# A helical minibinder for an FkbM family methyltransferase

The target is an FkbM family methyltransferase from Paracoccus amoyensis, or possibly one domain of it. The site is a largely hydrophobic strand surface, bordered by a nonpolar loop and several charged side chains.

Target sequence: MGNHTVFLGAILGLQGYAIEQDADTYARLVGNIAANDLTDSVRPINAAVGRDFARASGIGGSAQHNSGTRMIHLDRGGDVQVIPLDSLQLKRLDLLKVDVEGFEVACMKGAAITIMRHKPLIIAEAINRQSFDDLVTCLEPLGYRPTRRYNVTPTYLFEAV

Starting binder, 69 residues: MNDLKARLRYMRRRARDLRREGKMPDRLADRFEKVIEIFARYEDIDELSMSQQILLLLMERRIRRLERQ

Binder helix 3 lies across target Leu95, Leu121 and Ile123, while helix 2 meets the loop carrying target Ile11 and Leu12. Every structure and every effect on binding described here comes from computation, not experiment. Each trial mutates the current lead, initially the starting binder, and is compared with it.

## The center and rim of the site

What happens when F32Q, L58N and R61V are made together?

Binding is predicted to weaken greatly, and the variant has no reliable placement. In the starting binder, Phe32 rests on target Leu12, Leu58 nestles among target leucines, and Arg61 pairs with target Asp94 while hydrogen-bonding to nearby backbone. The mutations remove both nonpolar surface and a charge partner, so no single cause stands out.

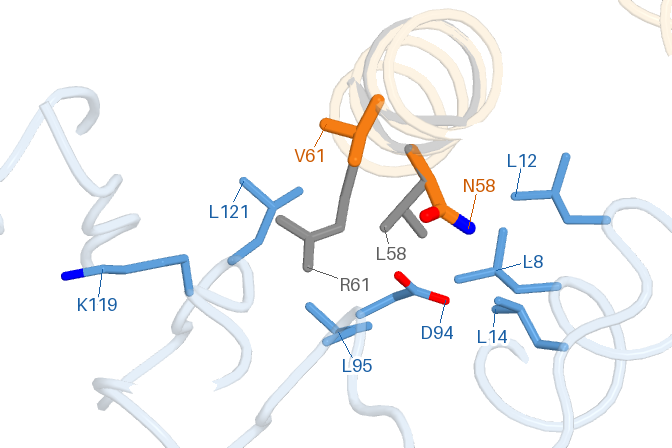
L58N and R61V, laid onto the earlier pose near target Leu12, Asp94, Leu95 and Leu121, with old side chains gray, new ones orange and target residues blue. Only one of the repeated predictions is pictured each time, with dashes for its possible hydrogen bonds; the discussion ignores those that don't recur across predictions.

How does the binder respond to N2P, R9A and S51E?

Predicted binding stays about the same, and the mutations are not kept. Binder positions 2 and 9 have no lasting contact with the target. Ser51 hydrogen-bonds to target His4, and Glu51 leans against that residue instead, apparently an even exchange.

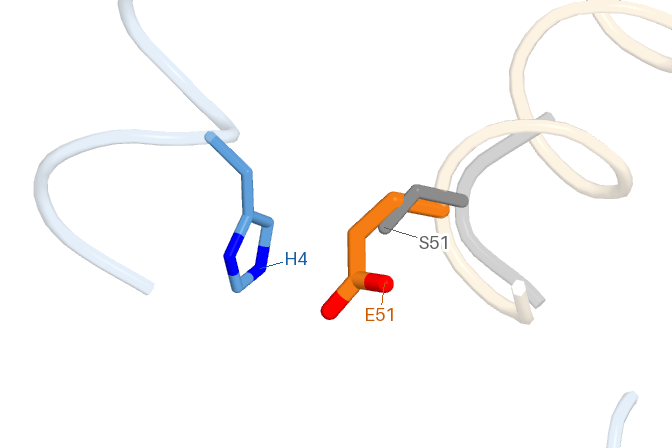
S51E beside target His4.

What do A29F, I45V and R62E do?

They are predicted to strengthen binding, and this variant becomes the current lead. Binder Arg62 sits near the similarly charged target Arg92, whereas Glu62 forms a salt bridge with it, despite the nearby target Asp94. Turning repulsion into attraction is the likeliest explanation, since positions 29 and 45 make no consistent contact, though the trial does not isolate it. Binder Arg65 also leaves the backbone of target His118 for Arg92, and Ser51 loses its hydrogen bond.

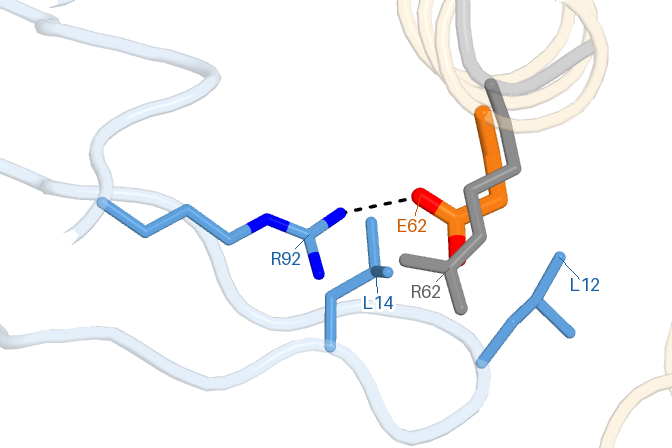
R62E with target Arg92, Leu12 and Leu14.

Where do N2P, D17A, L28I and S51E take the design?

This set is predicted to strengthen binding, and all four mutations carry forward. Binder Glu51 picks up contact with target His4, while Ile28 only grazes the loop where Leu28 pressed on target Leu12. Positions 2 and 17 stay clear of the target. The contacts do not explain the gain well, especially as N2P and S51E also appeared in a neutral trial.

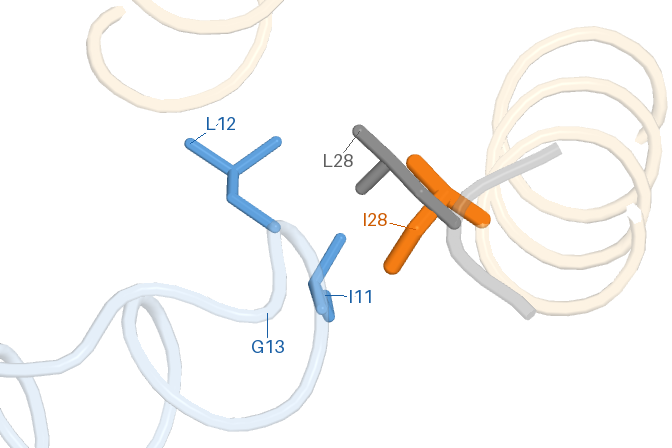
L28I next to target Ile11, Leu12 and Gly13.

## Helix 2 and the middle of helix 3

What follows from R31K, F32D and R61V?

A large weakening of binding is predicted, with no dependable pose. In the current lead, Arg31 hydrogen-bonds to the backbone of target Ala10, and Phe32 covers target Leu12. Aspartate is a poor match for a leucine surface, and valine cannot reproduce the bonds of binder Arg61 to target Asp94 and the surrounding backbone. Either could contribute.

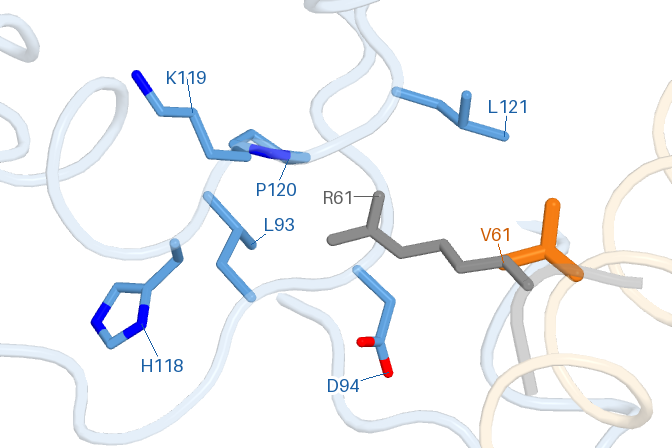
R61V among target Leu93, Asp94, His118 and Lys119.

How do I28V, R31T, K34A and I54D fare?

They are predicted to weaken binding severely, and the complex cannot be modelled with confidence. Binder Ile54 normally sits on target Leu95 and Ile123, where burying an aspartate would probably be costly. Thr31 also lacks arginine's reach toward the target loop. Ile28 and Lys34 have little or no contact to lose.

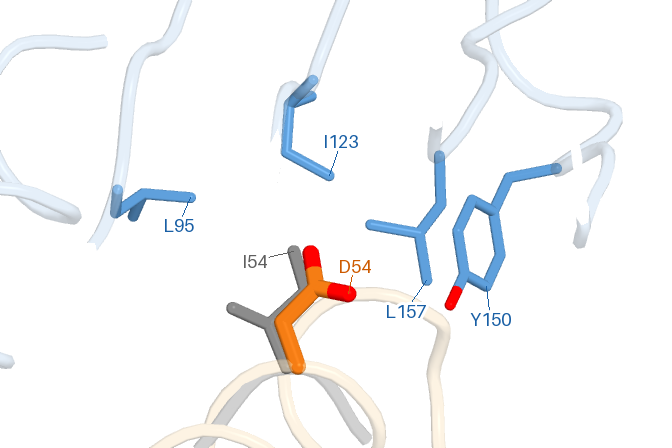
I54D, laid onto the earlier pose near target Leu95, Ile123, Tyr150 and Leu157.

What is the effect of D46E, L58V and E62T?

Predicted binding is much weaker. The binder loses the salt bridges from Asp46 to target Arg148 and from Glu62 to target Arg92, and the shorter Val58 only skims the leucines that Leu58 fits against. Binder Arg65 finds target Asp94, but this does not appear to compensate.

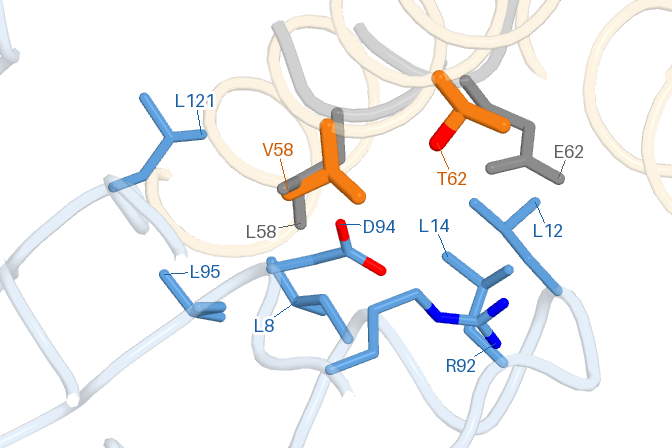
L58V and E62T near target Arg92, Asp94, Leu95 and Leu121.

## The flanks at Tyr150 and Leu12

What comes of F32N, V35Y, M50L and R65Q?

The combination is predicted to weaken binding sharply. Binder Asn32 gives up target Leu12, Tyr35 loses valine's faint touch on target Ile11, and Leu50 keeps target Tyr150 but not Thr155. Gln65 trades contact with target Arg92 for a hydrogen bond to Asp94. Thinner packing on both flanks plausibly outweighs that new bond.

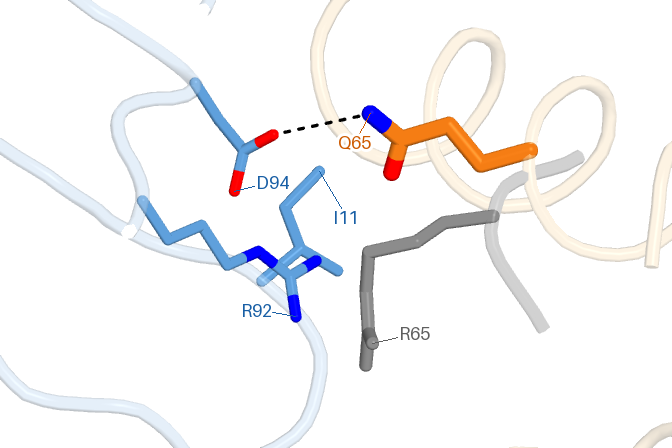
R65Q with target Arg92, Asp94 and Ile11.

What about F32D, M50W and E51H?

Here the prediction is far weaker binding. Binder Asp32 leaves target Leu12, and His51 leaves target His4. Trp50 keeps target Tyr150 and reaches Ile123 instead of Thr155, while binder Gln53 loses the hydrogen bond it makes to Tyr150 in the current lead. The bulky ring may disturb this flank, although losing Phe32 could matter as much.

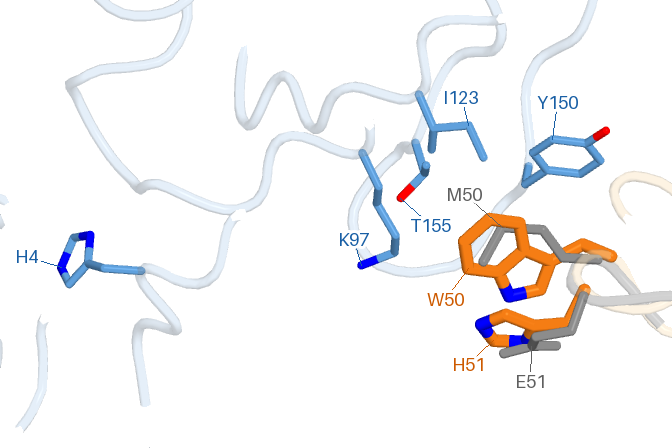
M50W and E51H near target His4, Ile123, Tyr150 and Thr155.

How does the interface take D46S, E51Q and I54M?

Binding is predicted to weaken substantially. Neutral Ser46 and Gln51 lose the binder's contacts with target Arg148 and His4, and the Gln53 hydrogen bond to target Tyr150 disappears. Met54 touches target Ile123 but no longer Leu95, hinting that shape matters here as well as hydrophobicity.

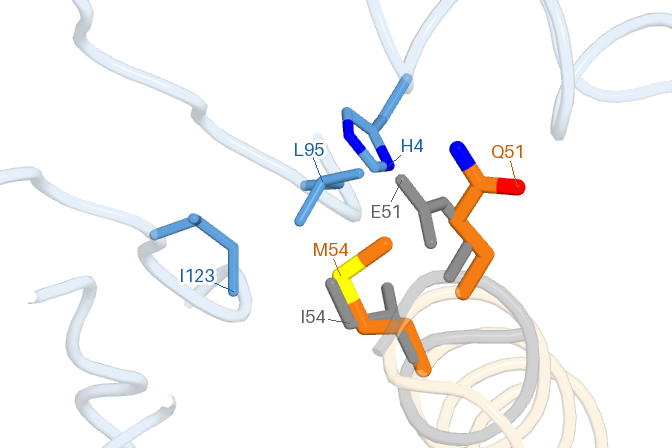
I54M and E51Q with target His4, Leu95 and Ile123.

## The target loop and neighboring leucines

What results from R31K, L58N and E62K?

The trio is predicted to weaken binding drastically, leaving the pose uncertain. Binder Lys62 would put a positive charge back near target Arg92 in place of the salt bridge, and Asn58 would bring a polar amide into the leucine cluster. Both are plausible causes, while any effect of lysine on the loop contacts of binder Arg31 cannot be separated.

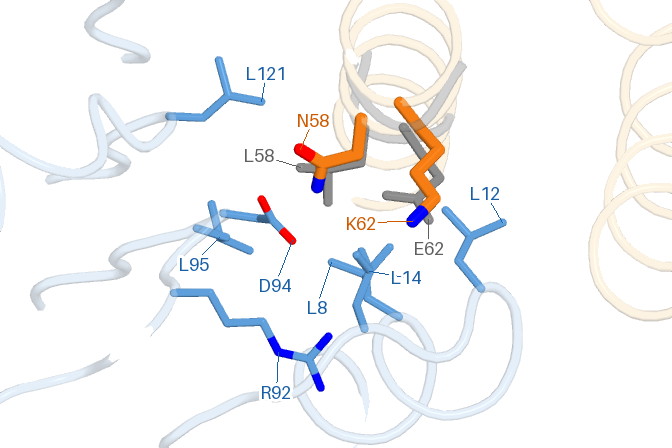
L58N and E62K near target Arg92, Asp94, Leu95 and Leu121.

What happens with R31W, D46Q, E51L and L58I?

They are predicted to weaken binding by a wide margin. Binder Trp31 lies on target Ile11 and Leu12 without arginine's backbone hydrogen bond, Gln46 loses target Arg148, and Leu51 meets target Lys97 instead of His4. Ile58 retains target Leu95 and Leu121 but loses Leu8, Leu12 and Asp94, suggesting that branching close to the backbone fits less well.

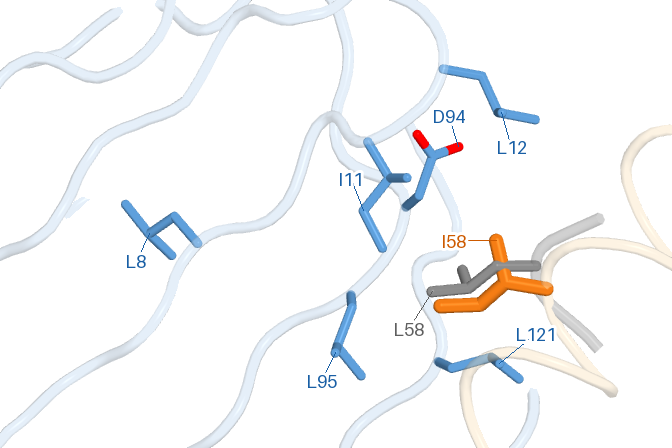
L58I among target Leu8, Leu12, Asp94, Leu95 and Leu121.

What do I28L, R31K, E37N and R65Y bring?

Predicted binding is essentially unchanged, so the current lead stays. Binder Leu28 regains target Leu12, while Lys31 drops the backbone hydrogen bond and only brushes the loop. Tyr65 lies against target Arg92 without a competing charge, and position 37 remains out of contact. Gains and losses may cancel, but R31K alone seems unlikely to explain the earlier large setbacks.

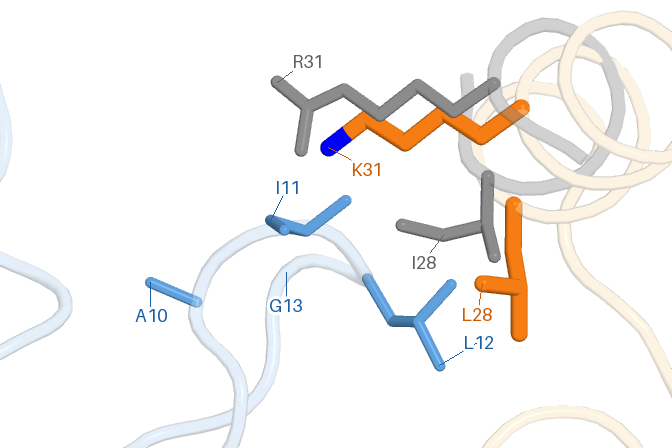
R31K and I28L beside target Ala10, Ile11, Leu12 and Gly13.

How do V35N, D44T and L55M play out?

These mutations are predicted to strengthen binding, and they become part of the current lead. Binder Met55 keeps only target Leu12 from the contacts of Leu55, and neither Asn35 nor Thr44 engages the target. Helix 2, however, makes new contacts: Arg27 reaches target Leu14, Ile28 settles on target Ile11, and Arg31 hydrogen-bonds to the backbone of target Leu12. A better-seated loop may explain the gain, though no single mutation can be credited.

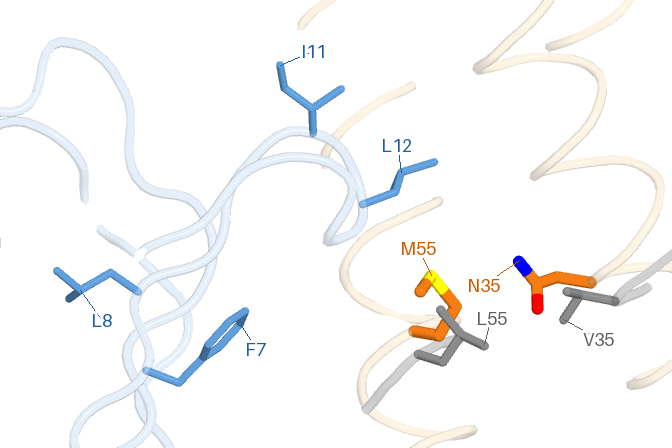
L55M and V35N near target Phe7, Leu8, Ile11 and Leu12.

## The strand face beneath helix 3

What is the outcome of R27P, I54V, M55N and L58N?

Much weaker binding is predicted. Binder Pro27 scarcely reaches target Leu14 and Asn55 leaves target Leu12, although Val54 preserves isoleucine's contacts. Asn58 hydrogen-bonds to the backbone of target Asp94 but loses Leu95, and binder Arg61 loses its salt bridge to Asp94. The new bond seems poor compensation for these losses.

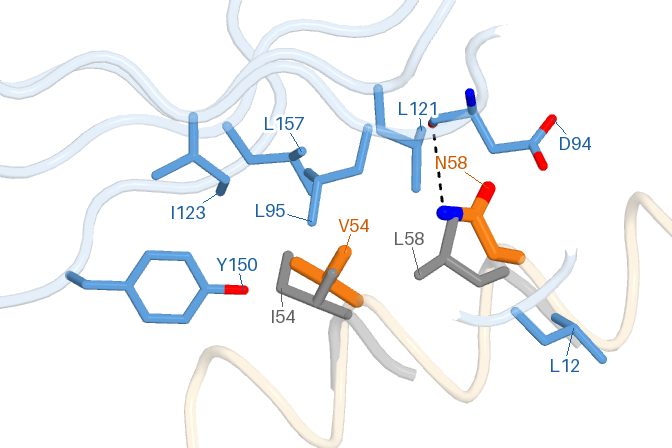
L58N and I54V with target Asp94, Leu95, Leu121 and Ile123.

What changes with R31M, I54L, L57K and R61T?

The set is predicted to weaken binding heavily. Binder Met31 keeps its loop packing but not the hydrogen bond, and Leu54 shifts from target Leu95 toward Leu157. Lys57 stays on target Leu121 and adds a salt bridge to Glu159. Thr61, however, makes none of arginine's contacts around target Asp94, which is probably a major part of the cost.

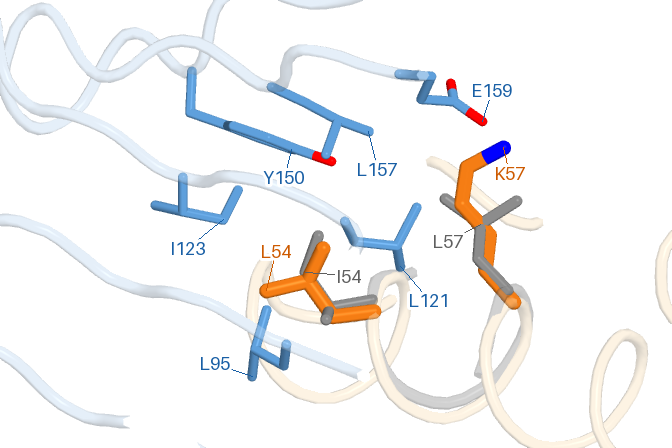
I54L and L57K with target Leu95, Leu121, Ile123, Leu157 and Glu159.

## The interface as a whole

The best design carries N2P, D17A, L28I, A29F, V35N, D44T, I45V, S51E, L55M and R62E. It is predicted to bind far more strongly than the starting binder, with a confidently modelled interface.

Final sequence: MPDLKARLRYMRRRARALRREGKMPDRIFDRFEKNIEIFARYETVDELSMEQQIMLLLMEREIRRLERQ

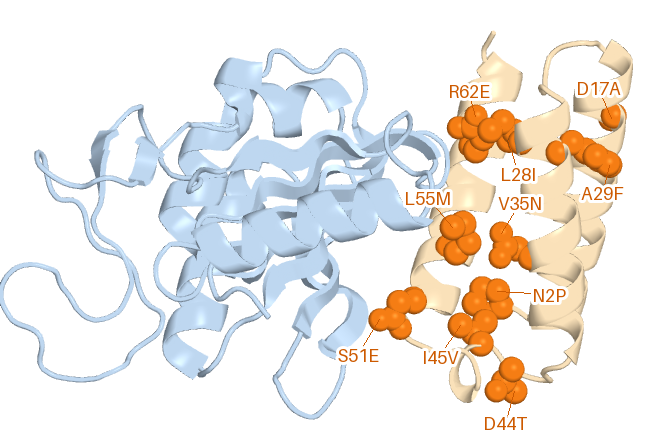
The final complex, with the target pale blue, the binder pale orange and side chains that differ from the start as orange spheres.

What does this target want from a binder?

Since mutations were tested in groups, preferences at single positions are inferences. The predictions favor a nonpolar core, with binder Ile54 and Leu58 covering target Leu95, Ile123 and Leu121, supported by Leu57. On one flank, binder Phe32, Met55 and Met59 cover target Leu12, while Arg31 bonds to the loop backbone, though lysine can be tolerated there. On the other, binder Met50 and Gln53 meet target Tyr150.

At the rim, the predictions favor complementary charges: a long, positive Arg61 for target Asp94 and the adjacent backbone, and an acidic Glu62 for target Arg92. Binder Asp46 also seems worth keeping, although its salt bridge is not seen in the final model. They argue against polar side chains at binder positions 32 and 58, an acid at 54, short side chains at 61 and a positive charge at 62. Even conservative hydrophobic swaps at 54 and 58 appear only in variants with much weaker predicted binding.